# Designing a minibinder against a DUF1877 family protein

The target is a bacterial protein of the DUF1877 family.

Target sequence: MECPRLTRIRSGGRRSAPSNCRQSWRPKRRRHVTCTRKTTMSMIGNFLQITPEQLEAMHADPALVTKTLYPEDVDRYPGIDVDKAWQAIHFLLVGDPWKGDGPLALAVLNGPEIGDDAGYGPATYLTPEEVRDVAAALEPITPEQLGQRFDPTAMMAQQIYPEIWDEDDEEELIEYITEGYQEVRSYYLDAAAKGNAMLKYVN

Starting binder, 82 residues: MIKVRLFDPREGEEWSFKVTEEELKELIEDYEEDVEDEEDLANLELFLDVYNFVQEMKEEGKKFKMGPVKVGGESYILIVSL

The predicted pose of the binder on its target:
Amino acid sequence: MECPRLTRIRSGGRRSAPSNCRQSWRPKRRRHVTCTRKTTMSMIGNFLQITPEQLEAMHADPALVTKTLYPEDVDRYPGIDVDKAWQAIHFLLVGDPWKGDGPLALAVLNGPEIGDDAGYGPATYLTPEEVRDVAAALEPITPEQLGQRFDPTAMMAQQIYPEIWDEDDEEELIEYITEGYQEVRSYYLDAAAKGNAMLKYVN
Amino acid sequence: MIKVRLFDPREGEEWSFKVTEEELKELIEDYEEDVEDEEDLANLELFLDVYNFVQEMKEEGKKFKMGPVKVGGESYILIVSL
Repeated sequence: MECPRLTRIRSGGRRSAPSNCRQSWRPKRRRHVTCTRKTTMSMIGNFLQITPEQLEAMHADPALVTKTLYPEDVDRYPGIDVDKAWQAIHFLLVGDPWKGDGPLALAVLNGPEIGDDAGYGPATYLTPEEVRDVAAALEPITPEQLGQRFDPTAMMAQQIYPEIWDEDDEEELIEYITEGYQEVRSYYLDAAAKGNAMLKYVN
Repeated sequence: MIKVRLFDPREGEEWSFKVTEEELKELIEDYEEDVEDEEDLANLELFLDVYNFVQEMKEEGKKFKMGPVKVGGESYILIVSL
């Protein structure tokens, strides 16, 4: 089975050729892939502070990452998340959808990979020193200041996940971002004060 | 084996499949030879995007890459694992 057909109904008006001419006597010779389809999917941005000793153990045995992120007795999530706001927070901090330089670019995305796939890629980590650098860079940027950077036109043009930023209720969208940012900022300040490292992942 | 996931961020839908690099090259060749309609062109665009992700991943020494693509005029997030 081929991948699902991507219709052009909303793609600017290319129309199919008349089908009666295309059905005559030409067998398809193309190879096919078997596609699996899933619905009701989300990409959630997660953060988990860990001790320096835990990070060292994970370097020695990367399988420990998955066990730490997804413990078998799952009554509680061990870290925090910002729901779907992760790319918006990154973009408003850095001005790029994915990349960037310096500590602000390490707050939400980027950094070296560790362990197996955590959902949407392996986790990335920050050392205790890098956590301190990120916390110091985040501290002067209040949630209100980050919210003032909200730019729905730019965010839609840059395809910032989940591509909802030009919808009607701008104040709710800003609060969605800034509430998540408040949690991330506070979490980094707490981790820095404890001398902890950080794991970051999307699931 | 290359694991491919095409994620529609607006609808929360994902399509996935697996291919070897050799199979991917053969798919690209087959579609380039016989593009008949917009669906064929969109599939070719997808396979080319996957190929480009894989080449970039090899250059960077990475086993995972996620990023925006346009397929058939629509935006998606392409996710590739090696």

All structures and outcomes here are computed predictions, untested by experiment.

The binder's second strand pairs, backbone to backbone, with the target's Thr36, Lys38, Thr40 and Met41. Its sheet lays hydrophobic side chains against the target's Met43, Trp98, Tyr120 and Tyr161, while binder carboxylates meet the target's Arg30, Arg31 and Arg37.

Each candidate is compared with its parent, the best design so far. Residues are the binder's unless marked as the target's.

## The sheet and its loops

Can a candidate with leucine in place of Met66 and isoleucine in place of Val71 out-bind the parent? Both sit in strand 3, where Met66 touches target Met43 and Trp98 and Val71 has no lasting contact.

Prediction: Yes, it can, and it becomes the parent. The pose shifts, and Leu66 rests on target Trp98 and Tyr120, while Ile71 stays unengaged. Leucine may suit this aromatic patch, though neither mutation is isolated.

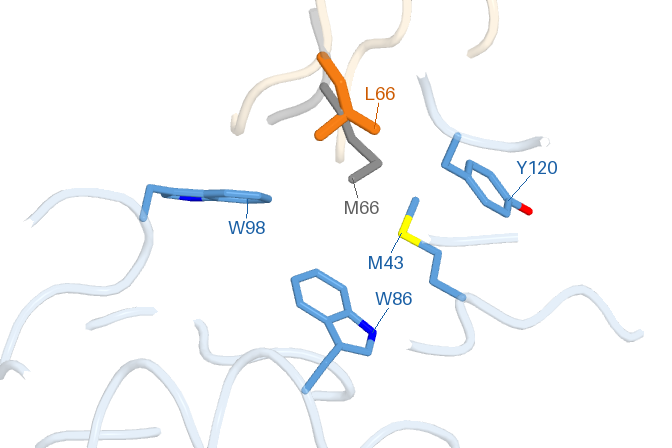
Leucine in place of Met66 beside target Trp98 and Tyr120, with the old side chain gray, the new orange and target residues blue. The close-ups each come from a single predicted structure, whose polar contacts are dashed; the text follows the consensus of the predictions, so the two can differ.

If the binder carried valine in place of Pro9, threonine in place of Gly12, tyrosine in place of Asn43 and methionine in place of Leu46, would predicted binding strengthen? Pro9 touches target Tyr161 and Gly12 pairs with target Thr40 and Met41; the others lack steady partners.

Prediction: No, it stays about the same, so the parent stands. Thr12 keeps the pairing, Val9 adds target Pro162 and Glu163, and Tyr43 reaches target Cys3, Pro4 and Leu6. Ser75 loses a hydrogen bond, perhaps offsetting these gains.

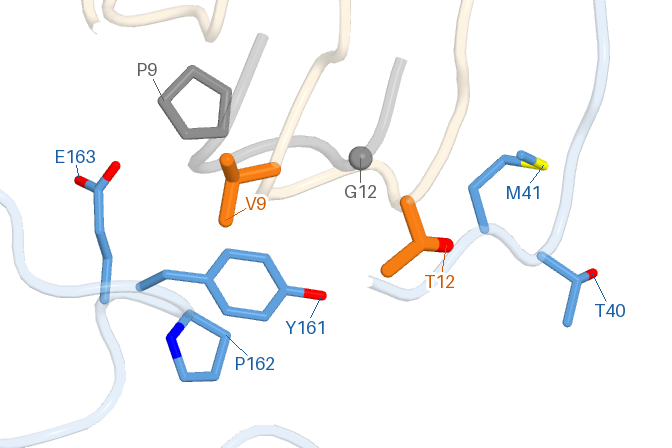
Threonine in place of Gly12 and valine in place of Pro9, with target Thr40, Met41 and Tyr161.

Is binding expected to improve with tyrosines in place of Leu6, Arg10 and Lys70, and histidine in place of Tyr31? Arg10 forms a salt bridge with target Glu163; the others only graze the target.

Prediction: No, it is far worse. The pose moves and Tyr10 meets target Ile164 and Glu167. All four new residues find partners, so the contacts leave the drop largely unexplained.

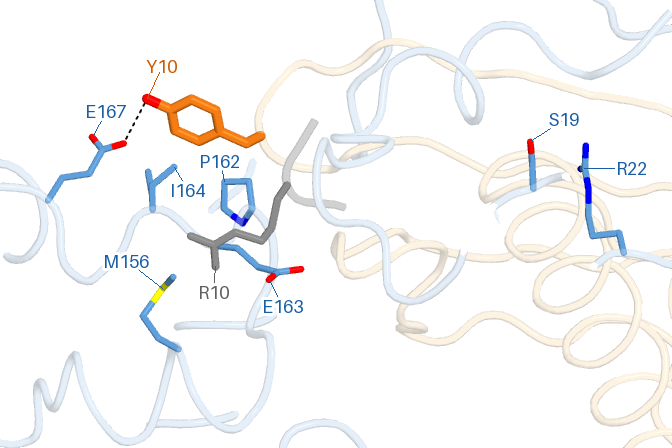
Tyrosine in place of Arg10, with target Glu163, Ile164 and Glu167.

## The paired strand and the helices

What would you expect from arginine in place of Glu13 and leucine in place of Asp40? These form salt bridges with target Arg37 and Lys28, respectively.

Prediction: Probably weaker binding. Both bridges disappear and Arg13 sits near target Arg37, suggesting that added positive charge suits this basic surface poorly.

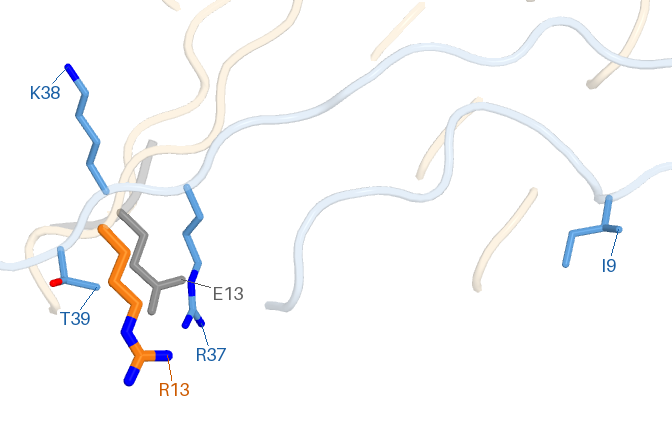
Arginine in place of Glu13, with target Arg37 and Thr39.

Is the modelled effect on affinity of arginine in place of Glu14 and tryptophan in place of Tyr31 positive, negative or null? Glu14 pairs with target Lys38 and touches target Met41; Tyr31 brushes target Pro27.

Prediction: Strongly negative. Trp31 meets target Arg5, but the binder shifts and positions 12 and 14 lose their backbone pairing. Repulsion between Arg14 and target Lys38 may contribute.

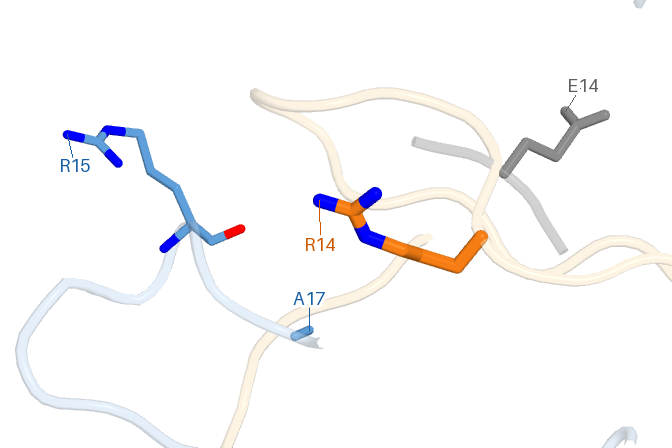
Arginine in place of Glu14 near target Arg15 and Ala17, with the old binder overlaid on the new pose.

How would you rate tyrosine in place of Phe7, alanine in place of Glu13, asparagine in place of Asp40 and threonine in place of Ile77? Phe7 touches target Met41, Met43 and Tyr161, Ile77 touches target Met43, and both acids form salt bridges.

Prediction: They hurt badly, and no reliable placement emerges. Removing charges while making a hydrophobic patch more polar is a plausible cause.

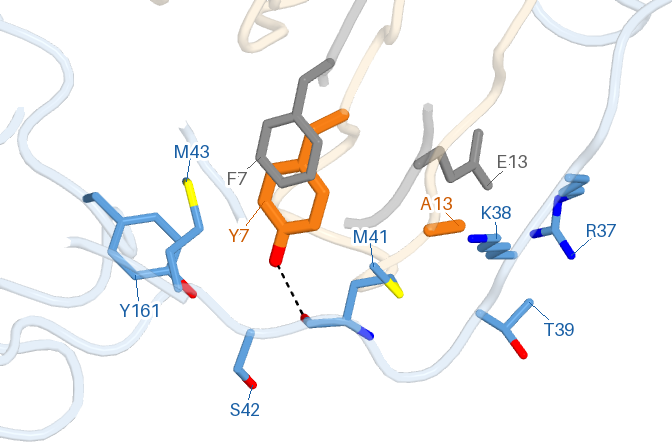
Tyrosine in place of Phe7 and alanine in place of Glu13, with target Arg37, Met43 and Tyr161.

Can methionine in place of Tyr31 and isoleucine in place of Leu46 lift predicted binding above the parent's? Tyr31 skims target Pro27, and Leu46 has no steady partner.

Prediction: No, the candidate ties and the parent stays. Met31 only grazes target Arg30 and Ile46 remains unengaged, so both positions seem peripheral.

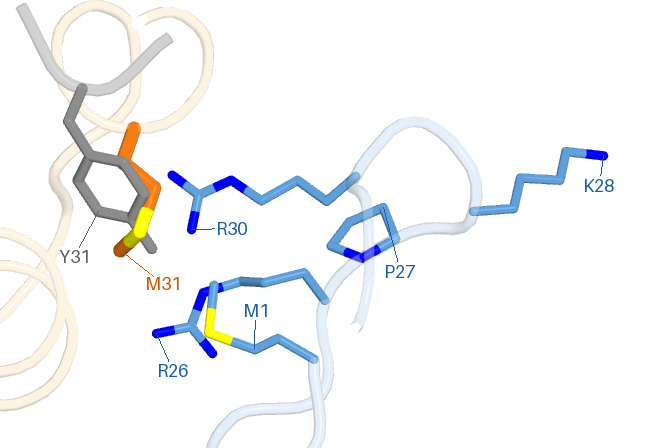
Methionine in place of Tyr31, with target Pro27 and Arg30.

Would computed binding strengthen with leucine in place of Glu14, phenylalanine in place of Asn43, glutamine in place of Lys65 and methionine in place of Leu66? Glu14 meets target Lys38 and Met41, and Leu66 target Trp98 and Tyr120; the others lack stable contacts.

Prediction: No, it weakens instead. Leu14 adds target Tyr120, which Met66 and Arg5 no longer lean on, and Phe43 reaches target Leu6 and Trp25. No single cause stands out.

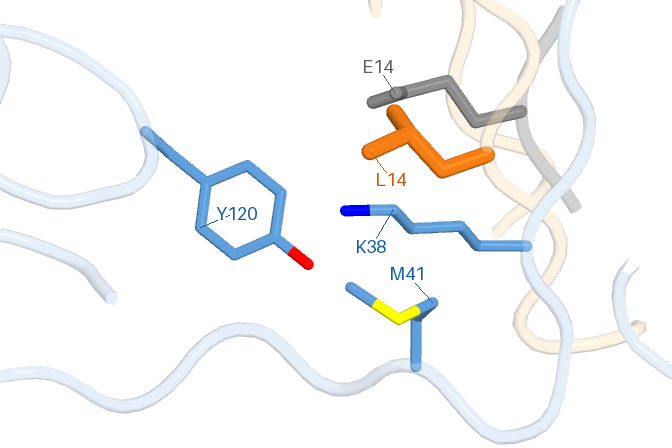
Leucine in place of Glu14, with target Lys38, Met41 and Tyr120.

## Around the target's N-terminal segment

Is binding predicted to be better with threonine in place of Ser16, glutamine in place of Glu39, methionine in place of Leu66 and serine in place of Pro68? Ser16 pairs with target Thr36, Glu39 is unengaged, Leu66 and Pro68 touch target Trp98, and Leu66 also touches target Tyr120.

Prediction: Yes, better, and all four mutations carry forward. Thr16 keeps the pairing and Met66 regains target Met43. Gln39 hydrogen-bonds to the backbone of target Leu6 and Thr7, and Ser68 to target Trp98. These bonds may outweigh Arg10's lost salt bridge.

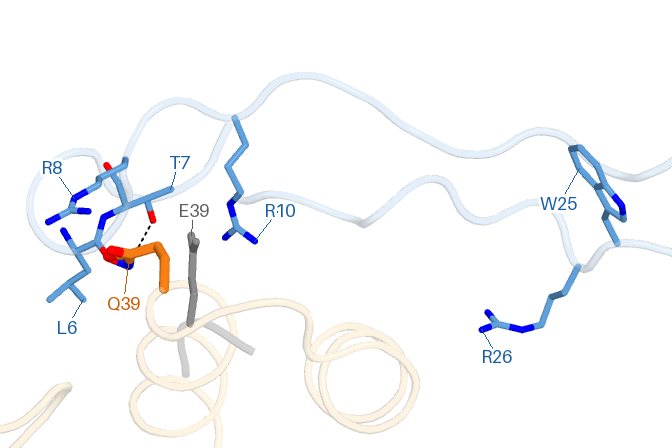
Glutamine in place of Glu39, with target Leu6, Thr7 and Arg10.

What might histidine in place of Leu6, alanine in place of Phe7 and glutamines in place of Glu13 and Glu14 do to binding? Leu6 grazes target Leu6, Phe7 lies against target Met41, Ser42, Met43 and Tyr161, Glu13 bridges to target Arg5 and Arg37, and Glu14 pairs with target Lys38.

Prediction: Probably weaken it greatly. Gln14 keeps the pairing, but Ala7 retains only target Met41 and Gln13 loses the bridges. Lost packing and charge are likely reasons.

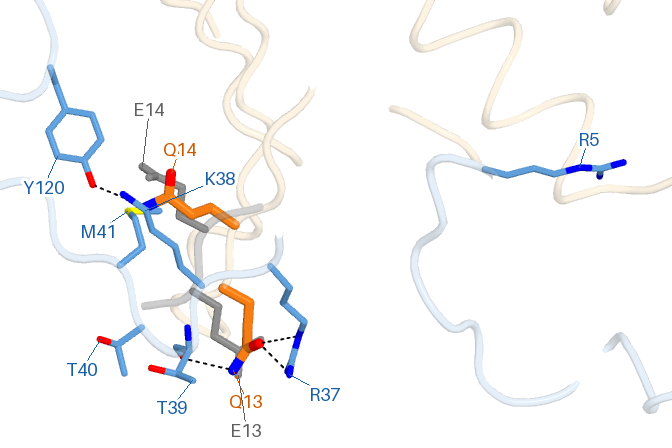
Glutamines in place of Glu13 and Glu14, with target Arg5, Arg37 and Lys38.

Is the expected effect positive, negative or null for phenylalanine in place of Glu14, valine in place of Glu33, histidine in place of Glu36 and tryptophan in place of Ile71? Glu14 meets target Lys38, Met41 and Tyr120, and Ile71 target Leu6; the others contribute little contact.

Prediction: Sharply negative. In a shifted pose, Phe14 stays paired but leaves target Met41 and Tyr120, while Trp71 reaches target Arg5. The bulky rings may be displacing the binder.

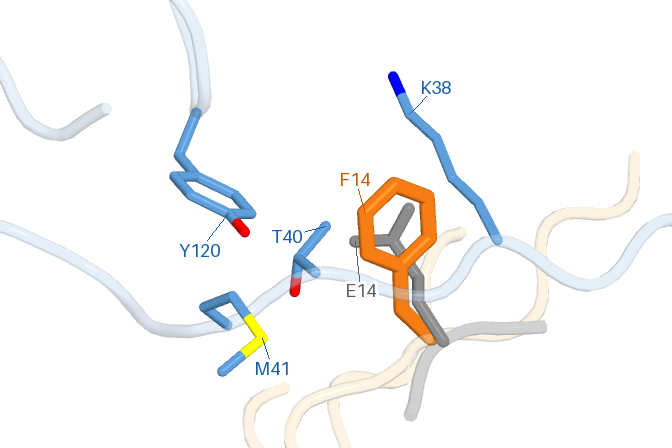
Phenylalanine in place of Glu14, with target Lys38, Thr40, Met41 and Tyr120.

Do leucine in place of Glu14, glutamate in place of Lys18, tyrosine in place of Asn43 and methionine in place of Ile79 help, hurt or do neither? Glu14 and Ile79 both contact target Tyr120, Asn43 skims the target's N-terminus, and Lys18 is unengaged.

Prediction: They help, giving a new parent. Leu14 lies against target Met41 and Tyr120, and Met79 spans target Met43 and Tyr120. Tyr43 hydrogen-bonds to the backbone of target Cys3 and Pro4, while Glu18 brushes target Thr34. Leu14 and Tyr43 each appeared earlier without a gain, so context probably matters.

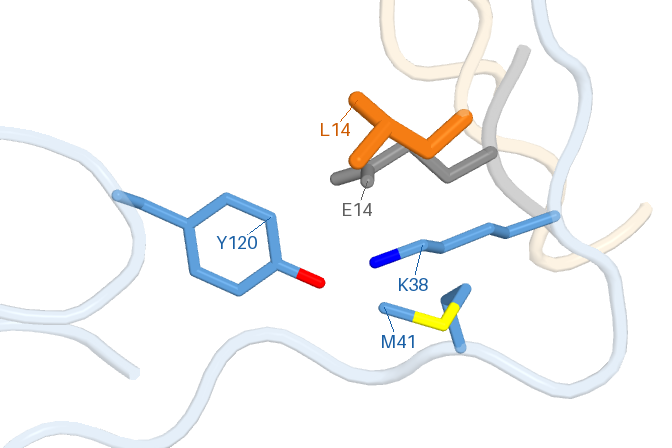
Leucine in place of Glu14, beside target Lys38, Met41 and Tyr120.

## The aromatic contacts

Can a candidate with valine in place of Leu6, histidine in place of Phe7, lysine in place of Glu38 and glutamate in place of Phe64 out-bind the parent? Phe7 occupies the patch around target Met43, and Phe64 covers target Tyr120, Gly121 and Pro122; the others make glancing contacts.

Prediction: No, it falls far short. His7 loses target Ser42 and Tyr120, and Glu64 keeps only target Pro122. Polar replacements probably cover these surfaces poorly.

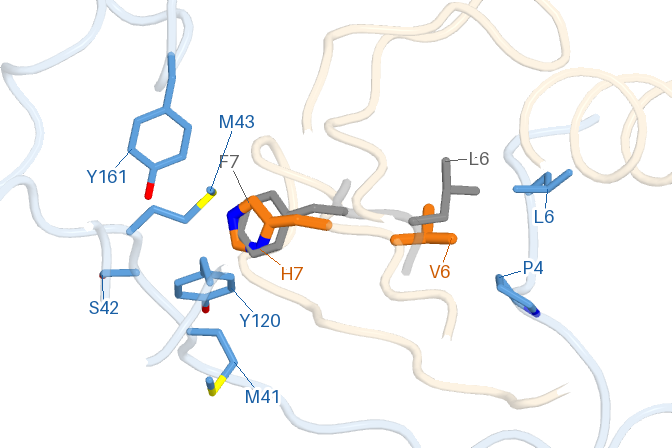
Histidine in place of Phe7 and valine in place of Leu6, with target Leu6, Met43 and Tyr120.

Would modelled binding strengthen with tyrosine in place of Trp15, isoleucine in place of Val19, methionine in place of Gly67 and phenylalanine in place of Met79? Trp15 touches target Cys3, Pro4 and Arg37, and Met79 target Met43 and Tyr120; the others hardly reach the target.

Prediction: No, it weakens considerably. Tyr15 and Phe79 keep those partners and Met67 reaches target Trp98, but Met66 loses target Met43 and Tyr120. The added bulk may crowd it.

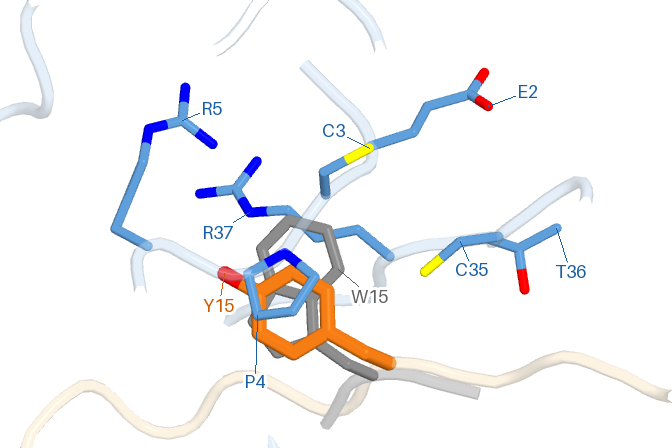
Tyrosine in place of Trp15, with target Cys3, Pro4 and Arg37.

Is predicted binding better with tyrosine in place of Leu27, asparagine in place of Glu36, glutamate in place of Phe64 and leucine in place of Glu74? Leu27 touches target Val33 and Phe64 covers target Tyr120 to Pro122; the acids contribute little contact.

Prediction: No, much worse. Tyr27 keeps its partner and Leu74 finds target Arg8, but Glu64 leaves target Tyr120 and meets target Glu113. Lost aromatic packing and like charges may both contribute.

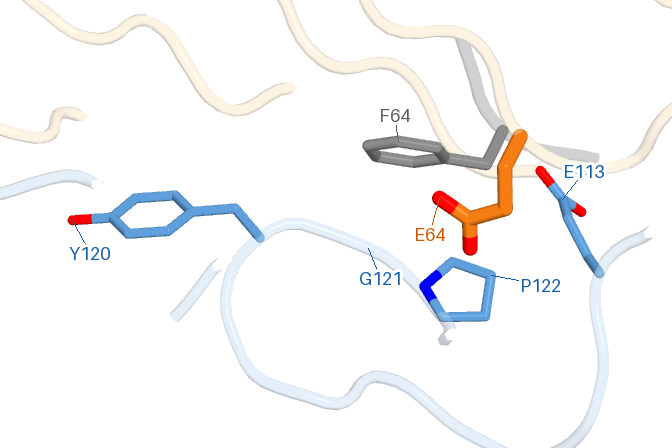
Glutamate in place of Phe64, with target Glu113, Tyr120 and Pro122.

## What this target wants

The best design is the last parent, which introduced Leu14, Glu18, Tyr43 and Met79 together. It is predicted to bind far better than the start, with a confidently modelled interface.

Final sequence: MIKVRLFDPREGELWTFEVTEEELKELIEDYEEDVEDEQDLAYLELFLDVYNFVQEMKEEGKKFKMGSVKIGGESYILMVSL

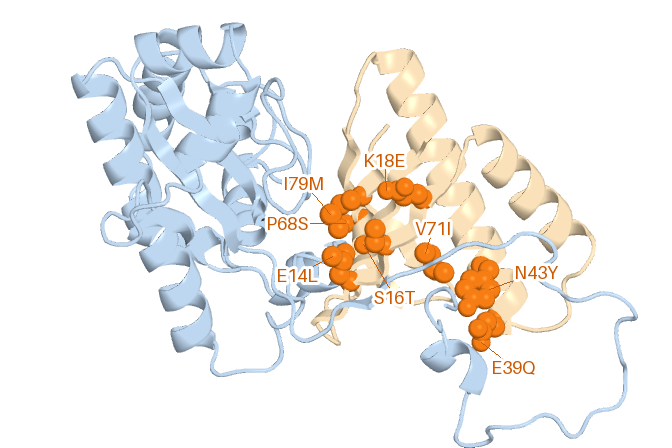
The final complex, with the target pale blue, the binder pale orange and side chains differing from the start as orange spheres.

The predictions favor intact backbone pairing at binder positions 12, 14 and 16. Beside it, they favor Phe7, Phe64 and aliphatic side chains at 14, 66, 77 and 79 over the surface formed by target Met41, Met43, Trp98, Tyr120 and Tyr161. Trp15 and Tyr43 hold the target's N-terminal segment, Ser68 hydrogen-bonds to target Trp98, and acids at 13 and 40 complement target Arg37 and Lys28.

They disfavor small or polar residues at 7, glutamate at 64, arginine at 13 or 14, and extra bulk in the sheet. Because mutations always came in groups, each of these preferences is an inference.